The target is a cyclic nucleotide-binding domain-containing protein from Paenibacillus, of which the sequence used here may represent a single domain. Its binding site consists of strands and adjoining loops that present aromatic, aliphatic, polar and acidic side chains.

Target sequence: MPKQRQLIEPSDFERMRVFQQPISIFLQGELIGENVIIQSHDEELVLSTIGEWYVKANCQFLSKR

Starting antibody Fv: VH: QVQLVQSGAEVKKPGSSVKVSCKASGGSFKYIVISWVRQAPGQGLEWMGWILLSKGWKNYAQKFQGRVIITADESSNTAYMELNSLKSEDTAVYYCAKIKPSESEIYTISARNPLDIWGQGTMVTVSS VL: DIVLTQTPLSLPVSLGDQASISCRSSQSLVDSNGITYLHWYLQKPGQSPKLLIYKVSNRASGVPDRFSGSGSGTDFTLKISRVEAEDLGVYFCSQSLDSGSITFGAGTKLELK

Backbone model:
């Protein structure tokens, strides 16, 4: 299994958005989003392409690589 | 709690554009999402797109991509829908509607939630 | 696009009757978290649509308990246990599984015999 990387800096999120790469999203250790594609992001939120918003302060965002 | 008030009826010629406004008032919910839905006379409902007022994030229905422009003015809590290159088949009542917040959201809001508050509708008539 | 097929398109009733309206989806409306994105709206004559039932079976605020929704996957039903005059109008089902591709059924007109 490839080691997952946590997305932390704005550039981490922007890279995943631009390349439309899937991410996993955890809230307090629970997987709440799988194979999520970022449509938009800013300092507060991540918006998925299917229309879900994730609060950055409450979630961990992981890439598959 | 939130009310949506739309601009008045319009009569347009084919080939022109229309811009309908939708002002949200009466609430202070941070993440108001406005969806646009139209209804031709005697017909069903057709979704056109949505916009998050505070950030301008949006999606368009594929059918309207390239003809519809949805914008927001956060300072006035107003969403706008502009439809270009009008044809007679664009004659319809255009509704704005607010996406319902979830009762037990882990997230702030979801654009996959239903439309709980609707504006009064704006009749747009396209005729020669 | 996900197609929603409503039956019947017209439903004549007498006041006090039970009414049942079907909505069938061309594909499953269940997401990876087990949530089903099927909703019902009522549009009374001359009015804007109004949310009635959301996510299959949840009544919106102020909606009487004579309205109930049920179903799973692709097949959904709206029931009215005893039709009242204020229930007349057109009922639309809607799906929002993907917020970039929201669709509505063609509507079912509930009308007096």
């Amino acid at each position: 299994m490839p080691k997952q990387r946590q997305l932390i800096e704005p550039s981490d999120f922007e890279r995943m958005r631009v390349f439309q790469q899937p991410i996993s999203i955890f809230l307090q250790g629970e997987l709440i989003g799988e194979n999520v594609i970022i449509q938009s992001h800013d300092e507060e939120l991540v918006l998925s392409t299917i229309g879900e918003w994730y609060v950055k302060a409450n979630c961990q965002f992981l890439s598959k690589r | 709690q939130v009310q949506l008030v739309q601009s008045g009826a319009e009569v347009k010629k084919p080939g022109s554009s229309v811009k309908v406004s939708c002002k949200a008032s009466g609430g202070s919910f941070k993440y108001i999402v406005i969806s646009w839905v139209r209804q031709a006379p005697g017909q069903g409902l057709e979704w056109m797109g949505w916009i998050l007022l505070s950030k301008g994030w949006k999606n368009y229905a594929q059918k309207f991509q390239g003809r519809v422009i949805i914008t927001a003015d956060e300072s006035s809590n107003t969403a706008y829908m502009e439809l270009n290159s009008l044809k007679s088949e664009d004659t319809a009542v255009y509704y704005c509607a607010k996406i319902k917040p979830s009762e037990s959201e882990i997230y702030t809001i979801s654009a996959r939630n239903p439309l709980d508050i609707w504006g009064q509708g704006t009749m747009v008539t396209v005729s020669s | 696009d996900i197609v929603l097929t409503q039956t019947p398109l017209s439903l004549p009733v007498s006041l006090g009757d039970q009414a049942s309206i079907s909505c069938r989806s061309s594909q499953s409306l269940v997401d990876s978290n087990g949530i089903t994105y099927l909703h019902w709206y009522l549009q009374k004559p001359g009015q804007s649509p109004k949310l009635l039932i959301y996510k299959v079976s949840n009544r919106a605020s102020g909606v009487p308990d004579r309205f109930s929704g049920s179903g799973s996957g692709t097949d959904f039903t709206l029931k009215i246990s005893r039709v009242e005059a204020e229930d007349l109008g057109v009922y639309f089902c809607s799906q929002s599984l993907d917020s970039g591709s929201i669709t509505f059924g063609a509507g079912t007109k509930l009308e007096l015999k």

All structures and binding effects described here were computed, and none is an experimental finding. Numbering is sequential along each chain; antibody residues are marked heavy or light, and unmarked residues belong to the target. In the starting model, heavy CDR-H1 and CDR-H2 faced the surface from Q39 to L47 and reached W53, while CDR-H3 ran alongside G51 to W53. Each trial was compared with the baseline, the best design up to that point.

Trial 1 made the change heavy I109Y in CDR-H3, where the isoleucine had packed against W53 and shared a backbone hydrogen bond with it. The change was predicted to improve binding and entered the baseline. Tyrosine kept both interactions, while heavy W50 and W57 lost contact with W53, and heavy I106 with L27. These contacts do not explain the gain, although a broad aromatic ring may fit beside the target's indole better than a branched side chain.

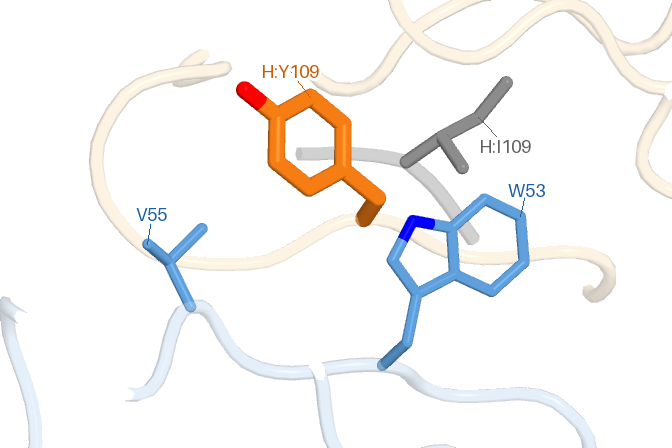
Heavy I109Y beside W53 and V55, with the old side chain in gray, the new one in orange and target residues in blue. In every panel, a dashed line is a polar contact in that particular model; some don't hold up in repeat predictions, and the text doesn't count them.

Trial 2 tested heavy K55F in CDR-H2. The lysine had formed salt bridges with D42 and E44 and lain against D42 and L45. Predicted affinity decreased, and lysine was retained. Phenylalanine touched only L45, so the likely cost was leaving the acidic loop without a charged or hydrogen-bonding partner.

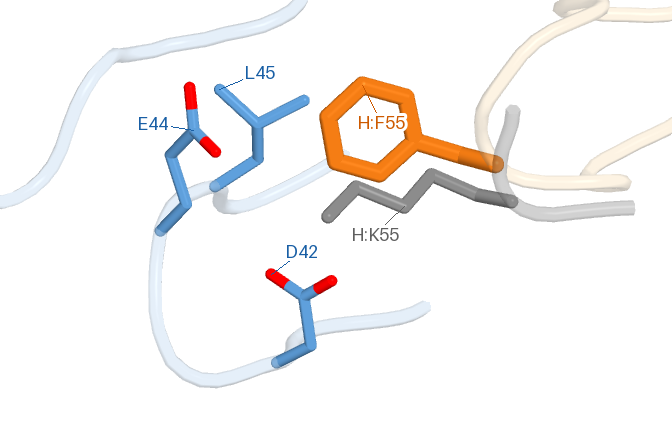
Heavy K55F with target D42, E44 and L45.

Trial 3 combined heavy W50S/K58Y, both in CDR-H2. The tryptophan had rested on L47, and the lysine had bonded to Q39 through its backbone. The modelled interaction became weaker, and the pair was dropped. Neither new residue held a steady contact. Heavy W57 regained W53, but heavy N59 lost its hydrogen bond to Q39 and light S99 its backbone-to-backbone bond with I50. Uncovering L47 is a plausible cause, though the two changes were not separated.

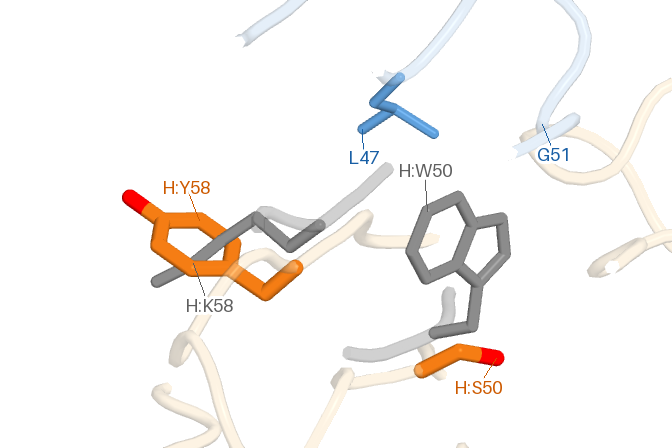
Heavy W50S/K58Y with target L47 and G51.

Trial 4 introduced heavy K55H/Y107R, replacing the lysine paired with D42 and E44 and a CDR-H3 tyrosine that now lay against L27. This design was expected to be a stronger binder and became the baseline. Histidine hydrogen-bonded to both acids and still touched L45, preserving the polar pairing that phenylalanine could not supply. Arginine kept the L27 contact and added a salt bridge to E30, and heavy Y31 reached V55. Either substitution, or both, could have produced the gain.

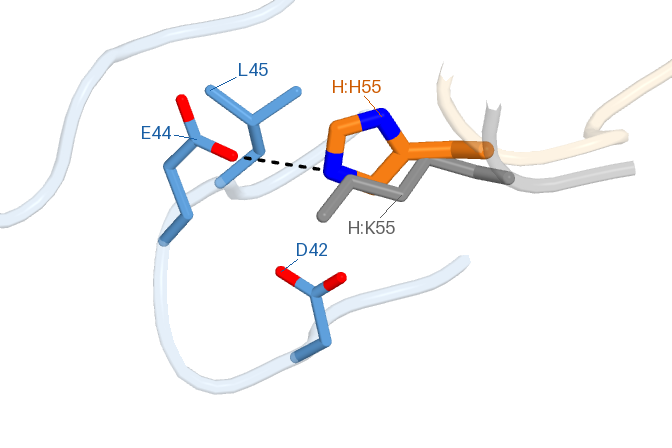
Heavy K55H with target D42, E44 and L45.

In trial 5, the changes were heavy W57N/R107Y. The CDR-H2 tryptophan had covered S40, H41, D42, L45 and L47, and the arginine had engaged L27 and E30. The pair was predicted to impair binding severely and was discarded. No reliable bound arrangement emerged, so new contacts could not be assigned. Replacing a broad ring with a small amide probably removed important packing, but the reversion to tyrosine may also have contributed.

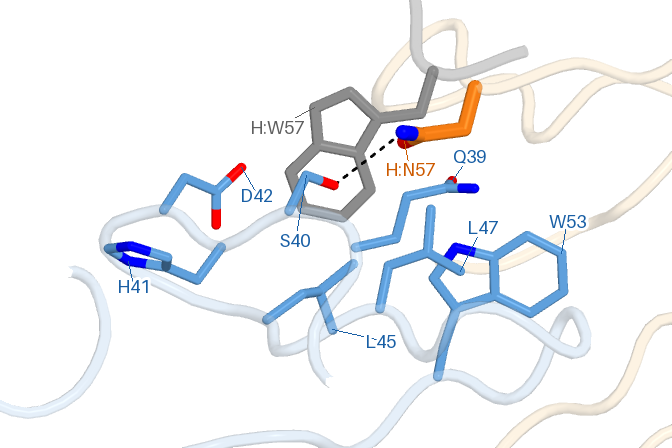
Heavy W57N with target Q39, S40, H41, D42, L45, L47 and W53.

Trial 6 examined heavy Y109I/A111S in CDR-H3. In the baseline, the tyrosine touched W53 and V55 and the alanine sat against G51, with backbone bonds to W53 and G51, respectively. Predicted affinity fell sharply, and neither change was kept. Both backbone bonds survived, and serine added hydrogen bonds to W53 and the G51 backbone. However, isoleucine did not reach V55, and heavy Y31 lost W53 as heavy W50 and W57 returned to it. The added polar contacts apparently could not offset the altered packing.

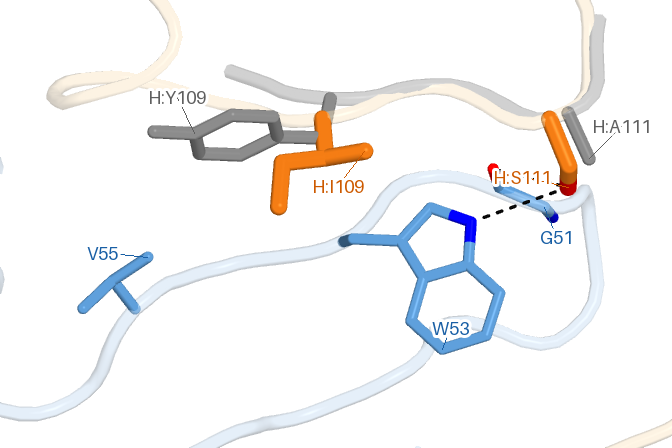
Heavy Y109I/A111S with target G51, W53 and V55.

Trial 7 applied heavy Y109I alone, again removing the ring that lay on W53 and V55. The result was expected to be a much weaker binder, so tyrosine stayed. Isoleucine kept its packing and backbone bond with W53 but missed V55, and heavy Y31 lost both residues. Heavy W50 and W57 again contacted W53. The reversion thus sufficed for a large predicted loss without the serine, suggesting that heavy Y109 both extends the contact surface and supports the placement of heavy Y31.

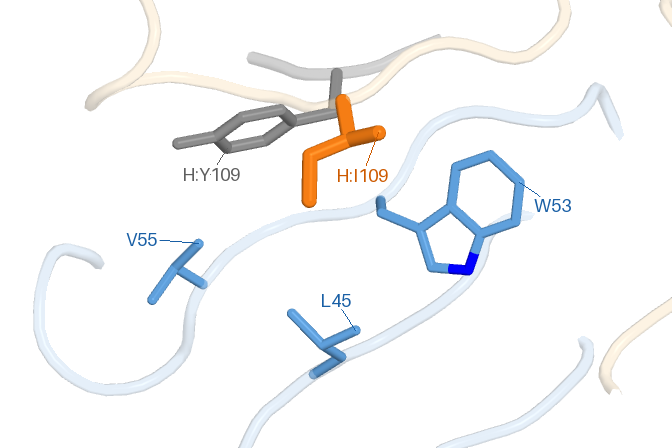
Heavy Y109I with target L45, W53 and V55.

Trial 8 substituted heavy W57F at the position spanning S40, H41, D42, L45 and L47. The change was predicted to stabilize the complex and was carried forward. Phenylalanine covered the same residues, and heavy H55 gained packing against E44. The smaller ring may have filled this patch adequately while allowing the neighboring histidine to settle closer to the acidic loop.

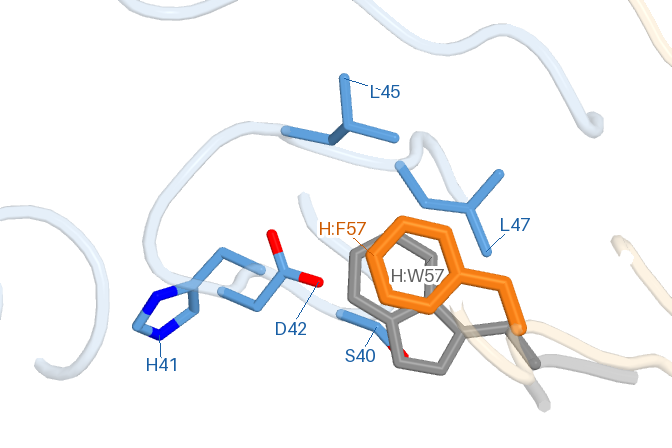
Heavy W57F with target S40, H41, D42, L45 and L47.

Trial 9 paired heavy P101V/R107Y in CDR-H3. The proline had no persistent target contact, and the arginine touched L27, its salt bridge to E30 being absent from the current baseline model. The modelled interaction weakened, leaving the baseline unchanged. Valine likewise stayed clear of the target and tyrosine still touched L27, so the contacts offered no explanation. Loss of proline's constraint on the loop and loss of positive charge near an acidic surface were both possible causes.

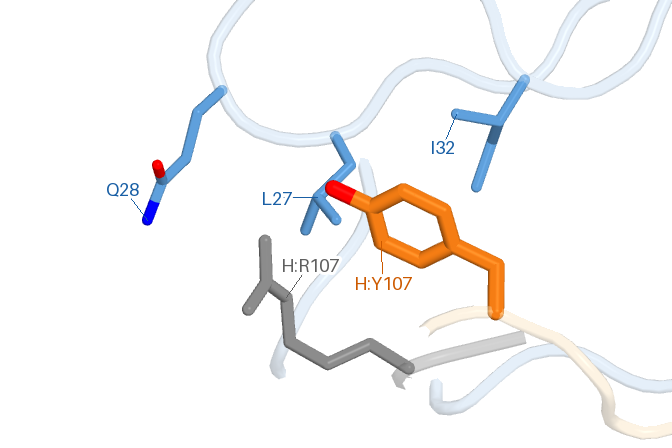
Heavy R107Y with target L27, Q28 and I32.

Trial 10 made the change heavy Y31G in CDR-H1, where the tyrosine had contacted L45 and W53. This was predicted to destabilize the complex greatly and was not adopted. Glycine made no lasting contact, although heavy T108 gained Y54 and heavy A111 gained W53. Removing the ring probably left hydrophobic surface uncovered and may also have loosened the loop.

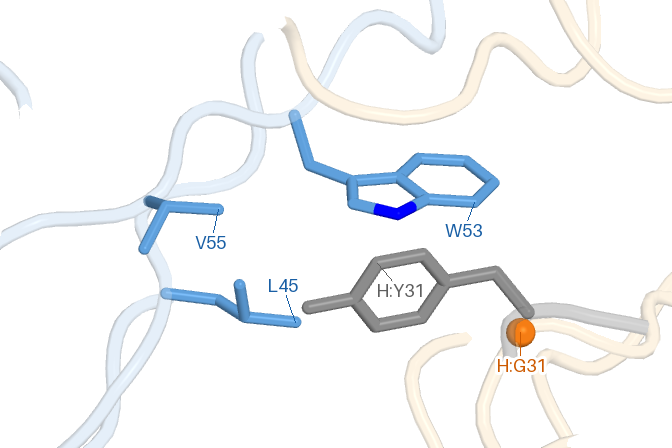
Heavy Y31G with target L45, W53 and V55.

Trial 11 combined heavy T108R in CDR-H3 with light N33R in CDR-L1. The threonine had only grazed I32, and the asparagine had no steady partner on the target. Predicted affinity was essentially unchanged, and the baseline stood. Heavy R108 lay against I32, E52 and Y54 and bonded to the I32 backbone, while light R33 formed a salt bridge with E52. Meanwhile, heavy H55 lost its packing on E44 and heavy A111 its packing on G51. These losses, or the cost of ordering and desolvating long charged side chains, may have cancelled the additions.

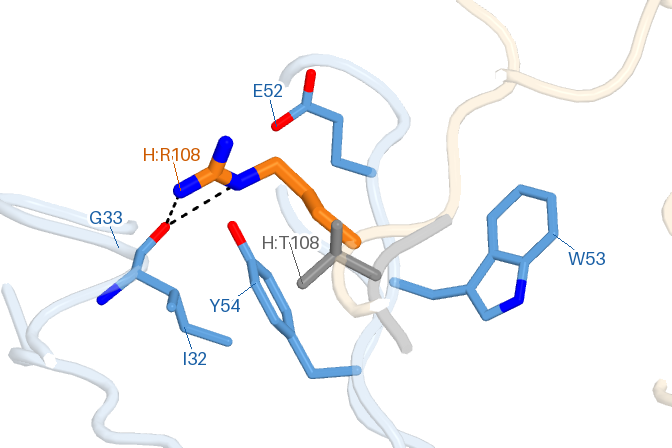
Heavy T108R with target I32, G33, E52, W53 and Y54.

Trial 12 tested light D98S in CDR-L3, where the aspartate had brushed T49 and I50. No appreciable effect on binding was predicted, and the change was left out. Serine made similarly marginal contact, and heavy R112 lost its packing against E52 while keeping the salt bridge. This peripheral side chain appeared to contribute little.

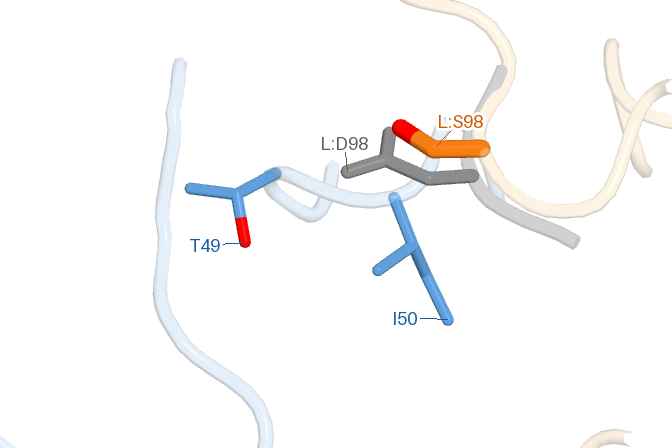
Light D98S with target T49 and I50.

Trial 13 joined heavy Y109L with light S99A. The tyrosine had covered W53 and V55, and the CDR-L3 serine had bonded to the I50 backbone through both its own backbone and its hydroxyl. The modelled interaction became far weaker, and both changes were rejected. Alanine kept only the backbone bond. Leucine retained W53 but missed V55, and heavy Y31 again lost W53. The resemblance to heavy Y109I pointed to the missing ring, although the lost hydroxyl bond could have added to the effect.

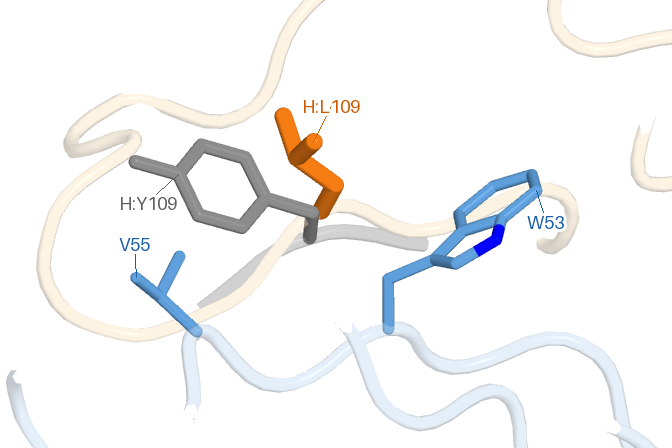
Heavy Y109L with target W53 and V55.

Trial 14 introduced heavy I32L at a CDR-H1 position with no stable target contact. The design was expected to bind about as well as the baseline, which was retained. Leucine also stayed off the target, consistent with a conservative exchange outside the contact surface.

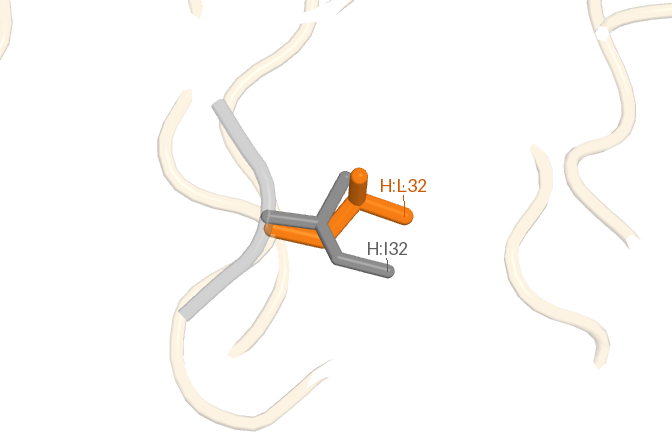
Heavy I32L, with no target residue close enough to be drawn.

Trial 15 examined heavy F57L, replacing the ring that covered S40, H41, D42, L45 and L47. Predicted affinity decreased greatly, and phenylalanine was kept. Leucine reached only L45 and L47; heavy H55 also lost its packing on E44, and heavy N59 its bond to Q39. Hydrophobicity alone therefore seemed insufficient, with a flat ring needed to span the strand and the adjoining loop.

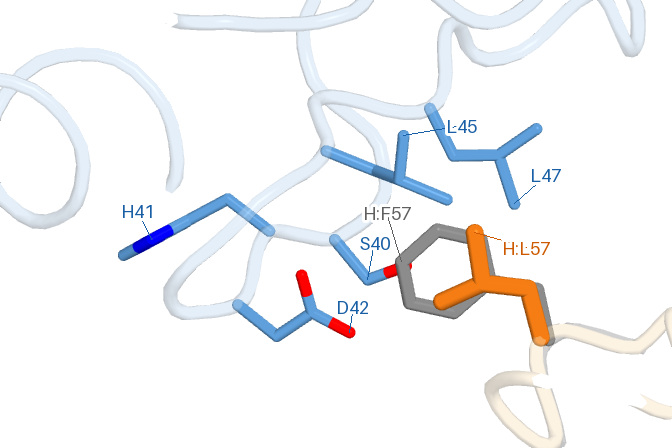
Heavy F57L with target S40, H41, D42, L45 and L47.

The best design was that of trial 8, carrying heavy K55H/W57F/Y107R/I109Y and the original light chain. It was predicted to bind far better than the starting antibody, with moderate confidence in the modelled interface.

Final antibody Fv: VH: QVQLVQSGAEVKKPGSSVKVSCKASGGSFKYIVISWVRQAPGQGLEWMGWILLSHGFKNYAQKFQGRVIITADESSNTAYMELNSLKSEDTAVYYCAKIKPSESEIRTYSARNPLDIWGQGTMVTVSS VL: DIVLTQTPLSLPVSLGDQASISCRSSQSLVDSNGITYLHWYLQKPGQSPKLLIYKVSNRASGVPDRFSGSGSGTDFTLKISRVEAEDLGVYFCSQSLDSGSITFGAGTKLELK

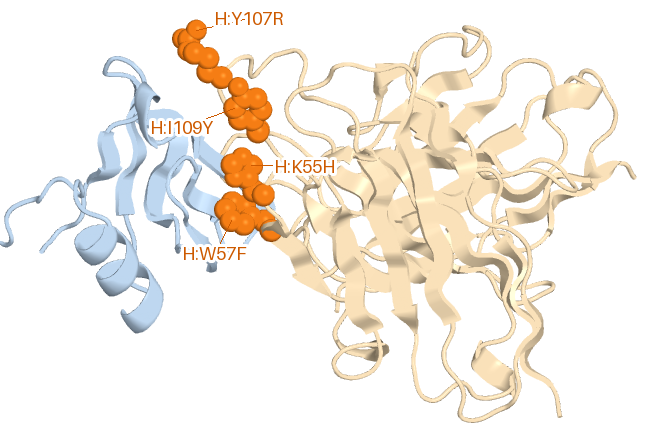
The final complex, with the target in pale blue, the antibody in pale orange and side chains that differ from the start as orange spheres.

Overall, the predictions favored aromatic side chains at the core of the interface: heavy Y109 on W53 and V55, heavy Y31 on L45 and W53, and heavy F57 across S40 to D42, L45 and L47, where phenylalanine outperformed tryptophan. The acidic D42/E44 loop favored a hydrogen-bond donor such as histidine or lysine at heavy position 55. Heavy R107 near L27 and heavy W50 on L47 were also present in the best design, though neither was tested alone. Around this core, the models retained CDR-H3 backbone bonds to G51 and W53, heavy S110 and R112 at E52, heavy K58 and N59 at Q39, and light S99 at I50. The predictions argued against aliphatic residues at heavy positions 57 and 109, glycine at heavy 31 and a nonpolar ring at heavy 55, and showed no net benefit from the extra arginines tried near E52.